Designing a minibinder against a Streptococcus sanguinis hydrolase

The surface this binder covers is a largely hydrophobic stretch of β-sheet and neighbouring helices, with charged residues around its rim. It belongs to an alpha/beta fold family hydrolase from Streptococcus sanguinis. Every structure and effect described here comes from prediction, and no binding has been measured.

Target sequence: MKERIIKTKVGQLFVSYQTAEKIAVFLSGAGSLPTYENFLPVIRKLPKNWGYLTIDYPNAGQSPLENQENFVLDDLVQSIIEVLSHFKVLQYAVCAHSISGLVAVKIAESEPFCQGLILIEPTTYSVLYGELAQNPYPEFLSLQEKV

Starting binder, 94 residues: DFDFDDVDDDFDDDDNDAYVVVDDDDDDDFVVVVTKKKNKNGRKVIIVFIENVSDEITDIILLLLLFLLFGDDDDDVDLVPVLDDGDGSDFLFS

Co-folded model of the target and the binder:
């Protein structure tokens, strides 16, 4: 397992990774848990020739605590895309939990390298604007321009 | 200012590519929904929704990753036995 901190527009992001031609990208849900620990049960069972990449959001998990500048969701999405480009990830799927489903969808909308999404209990636009119009996750509220 | 009905244009679900694989006849385990959407490059992206996380979530994620990253064929054969609405997938929880 390799670790790196990537400086981006939205802050320093902690990344755990194993490089390969095809990579599983993991994005954790709300809360402060490191993404690697949250997905370790899956990562541990990956075939040894598979790659993975876990990204901790600004001020979450093992990302350094910083004075958070205001940024919108698109800034976060672009910063995550920048991380993927930094590791030269040309074929990947995104496995995203809960609120990270919005990030994953936006990645898939624009990125030709994204092969597909696995959204686990995702927070979607219908959840945000329908029956659960208020999303109480403090960490994600700072990421959304609509809140 | 807010026109809910106009927002649907960005997420062309009407492209006749949405697939729903639902194991909700039992309603007590998990629901997997598979859909395809066109992205801005005109390519179809497979999106899998999982609700009601279970003990098998790890194995399901691994199978889906295999399908998404190594199943470039049009045929979803490896995924169909897991995504069928068969009762056997929940049998392992007892």
């Amino acid at each position: 397992m390799k670790e790196r901190i990537i400086k981006t527009k939205v802050g320093q992001l902690f990344v755990s990774y194993q490089t390969a031609e095809k990579i599983a990208v993991f994005l954790s849900g709300a809360g402060s848990l490191p993404t690697y620990e949250n997905f370790l049960p899956v990562i541990r069972k990956l075939p040894k020739n598979w790659g993975y990449l876990t990204i901790d959001y600004p001020n979450a998990g093992q990302s350094p605590l910083e004075n958070q500048e205001n940024f919108v969701l698109d800034d976060l999405v672009q910063s995550i895309i920048e991380v993927l480009s930094h590791f030269k990830v040309l074929q990947y799927a995104v496995c995203a939990h809960s609120i990270s489903g919005l990030v994953a969808v936006k990645i898939a909308e624009s990125e030709p390298f994204c092969q597909g999404l696995i959204l686990i209990e995702p927070t979607t636009y219908s959840v945000l604007y329908g029956e659960l119009a208020q999303n109480p996750y403090p960490e994600f509220l700072s990421l959304q321009e609509k809140v | 200012d807010f026109d809910f009905d106009d927002v649907d244009d960005d997420f062309d679900d009407d492209d006749n590519d949405a697939y729903v694989v639902v194991d909700d006849d039992d309603d007590d385990d998990f629901v997997v929904v598979v859909t395809k959407k066109k992205n801005k490059n005109g390519r179809k992206v497979i999106i899998v929704f999982i609700e009601n996380v279970s003990d098998e979530i790890t194995d399901i994620i691994l199978l889906l990753l295999l399908f998404l990253l190594f199943g470039d064929d049009d045929d979803d054969v490896d995924l169909v036995p897991v995504l069928d609405d068969g009762d056997g997938s929940d049998f392992l929880f007892s």

At the start, the binder's third strand pairs with the target backbone from L117 to E121, and its first helix lies across target V42, K45, W50 and I118. Each round makes substitutions in the incumbent, the best design so far, and is compared with it.

Round 1 changes V to F at position 48 and F to I at position 49, in the third strand, and D to E at position 59, in the helix. The variant is predicted to bind more tightly and becomes the incumbent. F48 keeps its backbone hydrogen bonds and adds packing on target I118. I49 covers target L119 and P122 as its predecessor did, and E59 retains the salt bridge to target K45. The added hydrophobic contact may help, but no substitution is tested alone.

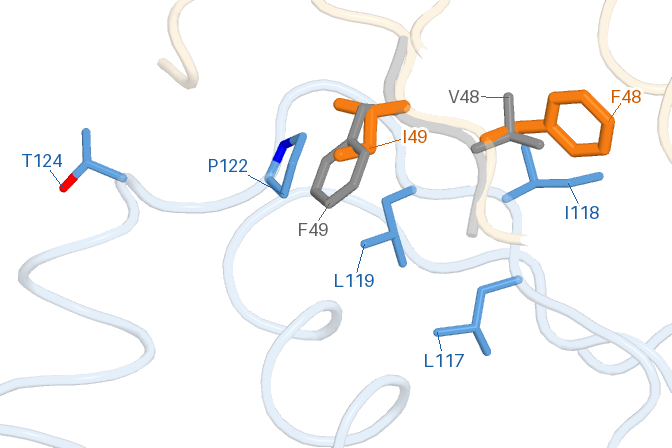
V to F at 48 and F to I at 49 near target L117, I118, L119 and P122, with old side chains gray, new ones orange and target residues blue. Only one of the repeated predictions is pictured each time, with dashes for its possible hydrogen bonds; the text counts only contacts that most of the models share.

Round 2 substitutes F to W at loop position 2, F to Y at strand position 48 and L to A at helix position 65. Predicted binding is about the same, and the incumbent stays. In a shifted pose, W2 gains a hydrogen bond to target E109 and Y48 preserves the strand contacts. The small A65 still touches target I118 but loses A24 and W50, so gains and losses may cancel.

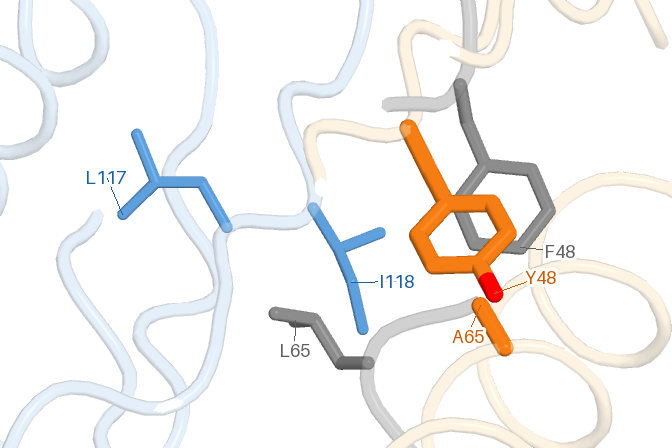
L to A at 65 and F to Y at 48 beside target L117 and I118, with the old binder laid onto the new pose.

Round 3 tries F to V at position 48 and I to F at position 49, restoring the original strand, with L to H at helix position 66. The set is predicted to be harmless but no improvement, and is not kept. Packing from 48 on target I118 and from 49 on P122 disappears, while H66 takes over the contact with target W50. This casts doubt on how much the strand substitutions of round 1 contribute.

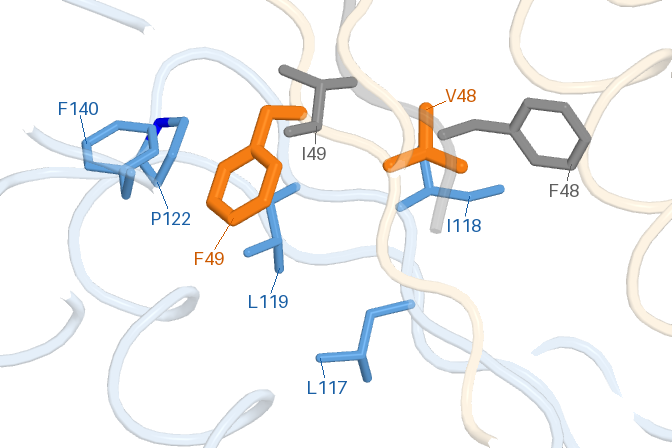
I to F at 49 and F to V at 48 against target L117, I118, L119 and P122.

In round 4, I to P at strand position 49 comes with L to N at helix position 65. The design is predicted to bind far more weakly and is discarded. No reliable bound arrangement emerges. Proline could distort the middle of the paired strand, and asparagine puts a polar amide where leucine met target A24, W50 and I118. Either could be responsible.

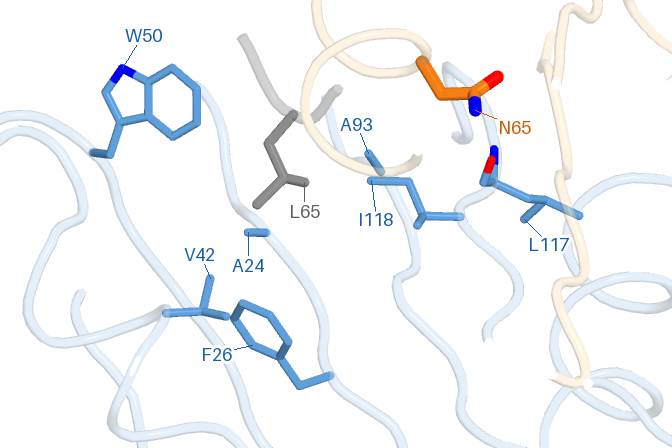
L to N at 65 among target A24, F26, W50 and I118, with the variant laid onto the earlier design's pose.

Round 5 combines F to N at loop position 2 with R to Y at position 43, I to M at position 49 and I to F at position 50 in the strand. Together they are predicted to be harmful and are dropped. The pose shifts, and N2 remains without a steady contact. Y43 lacks arginine's hydrogen bonds to target P112 and Q115, M49 loses L119, and F50 loses I120. The backbone pairing at 50 survives, which suggests it needs side-chain support.

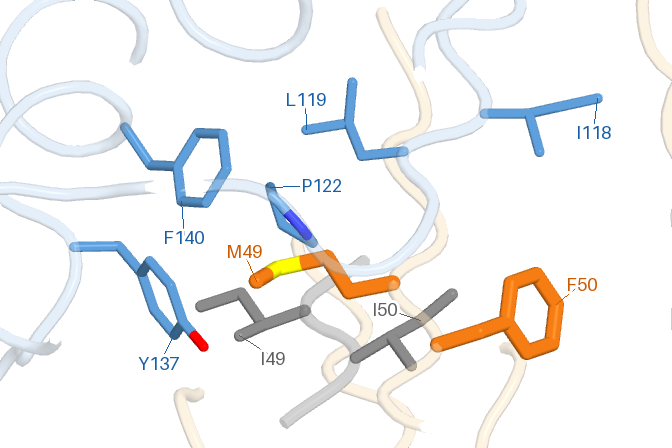
I to F at 50 and I to M at 49 near target I118, L119 and P122, with the old binder laid onto the new pose.

Round 6 brings R to K at strand position 43, and V to F at position 53 and D to L at position 90 in loops. Predicted affinity hardly moves, so the incumbent stands. K43 trades hydrogen bonds for packing on target Q115. F53 extends beyond target E121 to H97 and I120, and L90 stays clear of the target. Extra contacts need not bring a net gain.

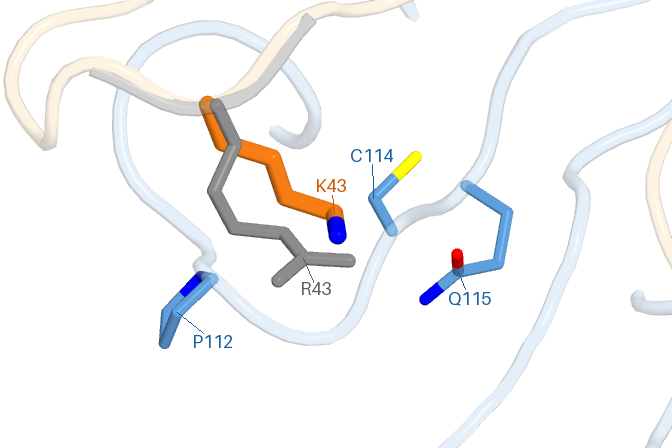
R to K at 43 beside target P112, C114 and Q115.

The substitutions in round 7 are D to Q at position 1 and N to L at position 41 in loops, N to Y at position 39 in the second strand, and I to E at helix position 61. This variant is predicted to bind more weakly and is set aside. It adopts a different pose. Y39 loses the hydrogen bond to the backbone of target A108, and Q1, L41 and E61 make no steady contact. I61 had packed on target V42, C95 and I120, a nonpolar patch that probably disfavors a charge.

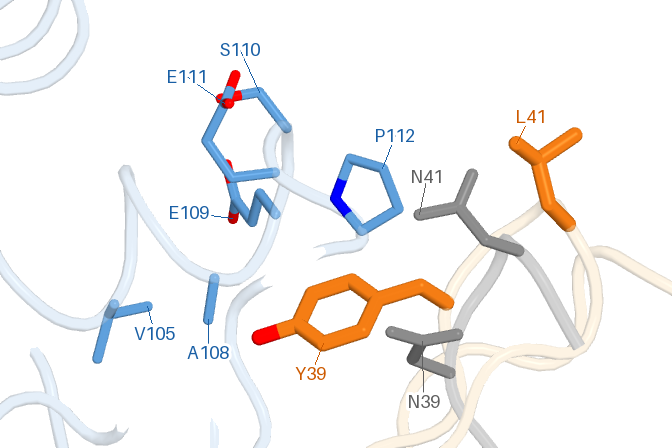
N to Y at 39 and N to L at 41 near target A108, E109, S110 and P112.

Round 8 makes I to P at strand position 46 and N to G at loop position 52. The pair is predicted to be helpful, giving a new incumbent. P46 keeps the backbone hydrogen bond to target L117, which proline can accept through its carbonyl. G52 forms a backbone hydrogen bond to target E121, which asparagine only grazed, perhaps because glycine bends more freely. Elsewhere, binder K37 gains packing on target V105 and E109, while V53 leaves E121.

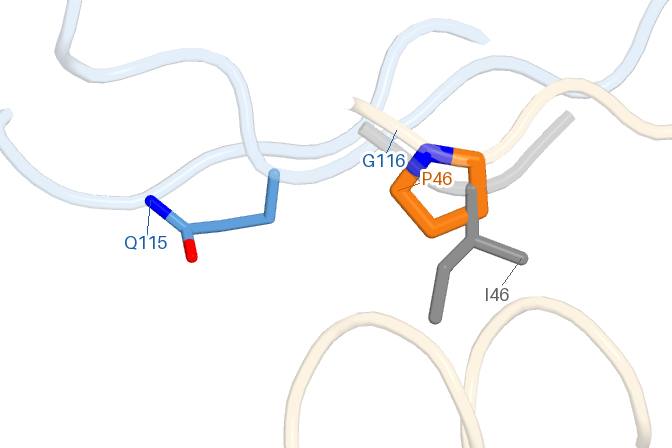
I to P at 46 next to target Q115 and G116.

Round 9 changes D to L at loop position 13, and L to I at position 66 and F to N at position 70 in the helix. Binding is predicted to be essentially unchanged, and nothing carries forward. L13 has no steady contact, and I66 still meets target W50. N70 replaces packing on target K22 and W50 with a hydrogen bond to K22, so this end of the helix appears to accept a polar residue.

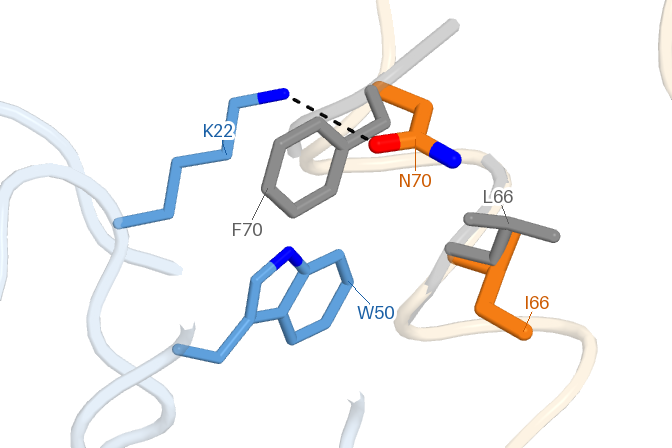
F to N at 70 and L to I at 66 beside target K22 and W50.

For round 10, the strand receives R to L at position 43 and I to T at position 49, and the helix L to K at position 65. Much weaker binding is predicted, and the variant is dropped. The pose moves. L43 cannot make arginine's hydrogen bonds to the target backbone, T49 loses target L119, and K65 loses A24 and W50. Alanine lost those same contacts in round 2 without a net penalty, so charge at 65 or the strand changes are likelier causes.

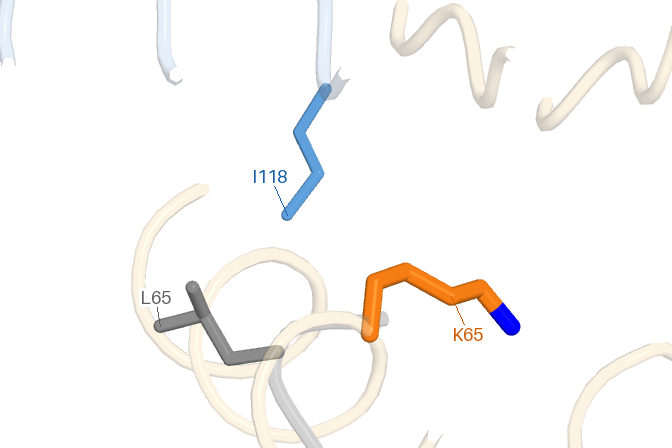
L to K at 65 near target I118, with the old binder laid onto the new pose.

Round 11 joins I to F at strand position 49 with L to M at position 68, L to F at position 69 and F to D at position 70 in the helix. The combination is predicted to be harmful and is not kept. F49 and F69 both touch more of the target, but F69 loses its backbone hydrogen bond to target K22, M68 loses A93, and D70 has no steady contact. A poorer fit at the helix end may outweigh the added bulk.

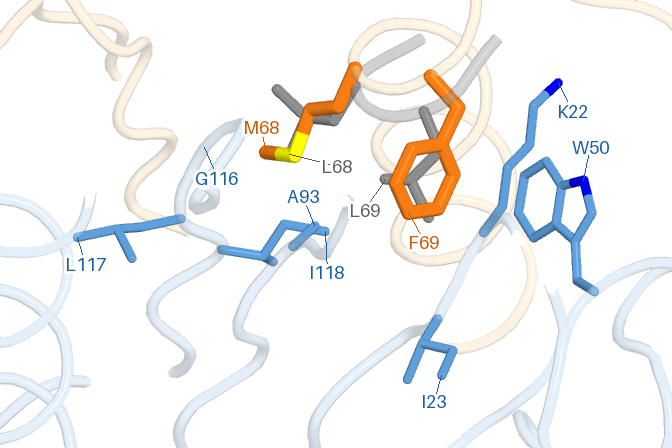
L to F at 69 and L to M at 68 among target K22, W50, A93 and I118.

Round 12 pairs F to M at strand position 48 with L to V at helix position 64. The result is predicted to bind more weakly, and the incumbent holds. Both positions keep their contacts, M48 with the backbone of target L117 and L119, and V64 with I118. However, binder I50 loses target I120 and binder L68 loses I118. Looser packing nearby is possible, though the contacts give no clear explanation.

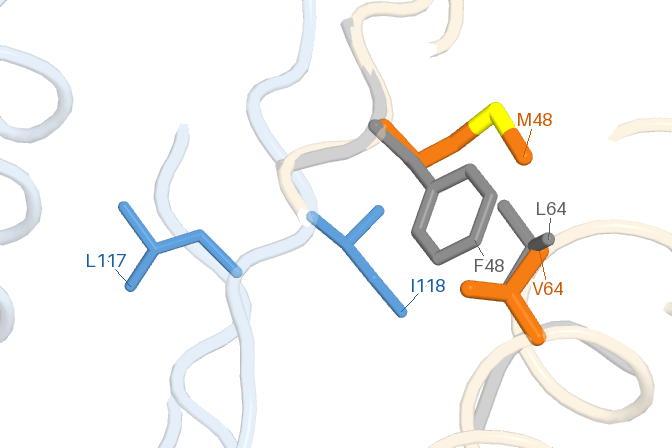
F to M at 48 and L to V at 64 beside target L117 and I118.

Round 13 uses F to L at strand position 48, with L to M at position 69 and F to K at position 70 in the helix. These are predicted to be harmless, without displacing the incumbent. L48 maintains the strand pairing. M69 keeps the backbone hydrogen bond to target K22 and adds I23 and W50, perhaps compensating for K70, which leaves target W50 and only brushes K22.

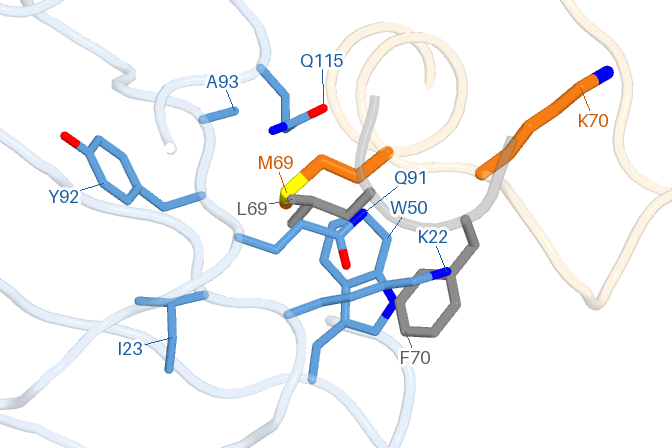
L to M at 69 and F to K at 70 near target K22, I23, W50 and Y92.

Round 14 tests I to T at strand position 50, with L to V at position 65 and L to F at position 68 in the helix. The design is predicted to bind more weakly and is discarded. As the pose shifts, T50 loses target I120, V65 loses A24 and W50, and F68 gives up A93, G116 and I118. Hydrophobic packing thins under both strand and helix, which plausibly explains the decline.

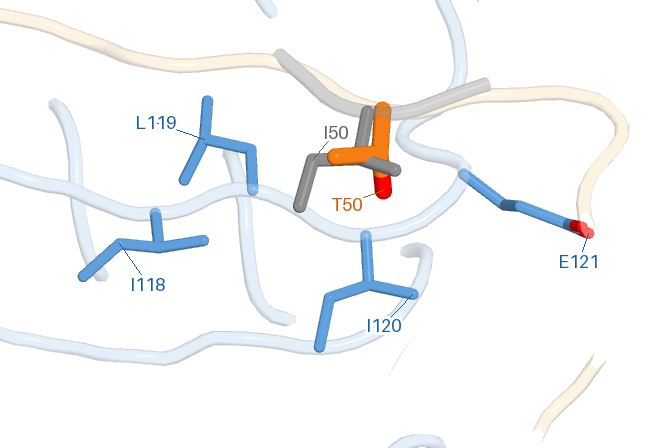
I to T at 50 against target I118, L119, I120 and E121.

Round 15 introduces D to Y at loop position 13, V to I at position 33 and K to M at position 37 in the second strand, and I to Y at position 50 in the third. Tighter binding is predicted, and this becomes the incumbent. Y13 just reaches target T124, I33 gains Y125, and the uncharged M37 adds A108 to V105 and E109. Y50 retains both the backbone pairing and target I120, unlike phenylalanine and threonine earlier. The broader nonpolar coverage may explain the gain, though credit cannot be divided.

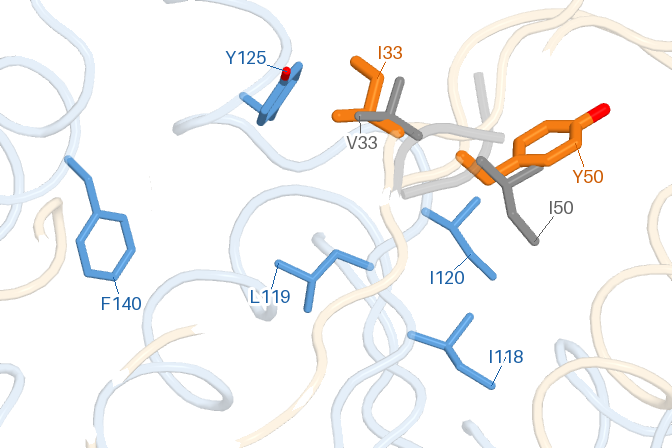
I to Y at 50 and V to I at 33 near target L119, I120 and Y125.

The best design carries the substitutions from rounds 1, 8 and 15. It is predicted to bind far more tightly than the start, with a confidently modelled interface.

Final sequence: DFDFDDVDDDFDYDDNDAYVVVDDDDDDDFVVIVTKMKNKNGRKVPIFIYEGVSDEITEIILLLLLFLLFGDDDDDVDLVPVLDDGDGSDFLFS

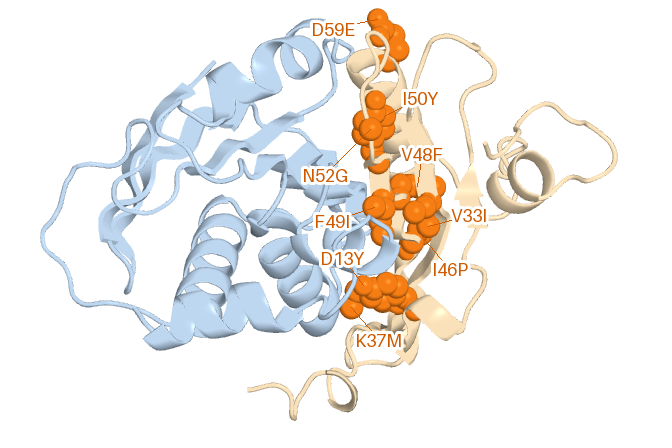
The whole final complex, with the target pale blue, the binder pale orange and side chains that differ from the start as orange spheres.

The predictions favor a binder that pairs its backbone with target L117, L119 and E121 through positions 46, 48, 50 and 52. Proline suits 46 and glycine 52, while 48 accepts several hydrophobic or aromatic residues. Nonpolar side chains at 47 and 49 cover target L119, and the preferred residues at 50, isoleucine and tyrosine, pack on I120.

On the helix, the predictions favor aliphatic residues at binder positions 61, 62, 64, 65 and 68, over the patch around target V42, W50, A93 and I118, and leucine or methionine at 69. At the rim, they favor an acid at 59 facing target K45, arginine or lysine at 43, and hydrophobic residues at 33 and 37. Positions 66 and 70 tolerate some polar replacements.

Because substitutions always came in groups, the warnings are inferences. The predictions argue against polar or charged residues at 61 and 65, proline or threonine at 49, and bulkier rings at 68 and 69 that come at the cost of existing packing or backbone hydrogen bonds.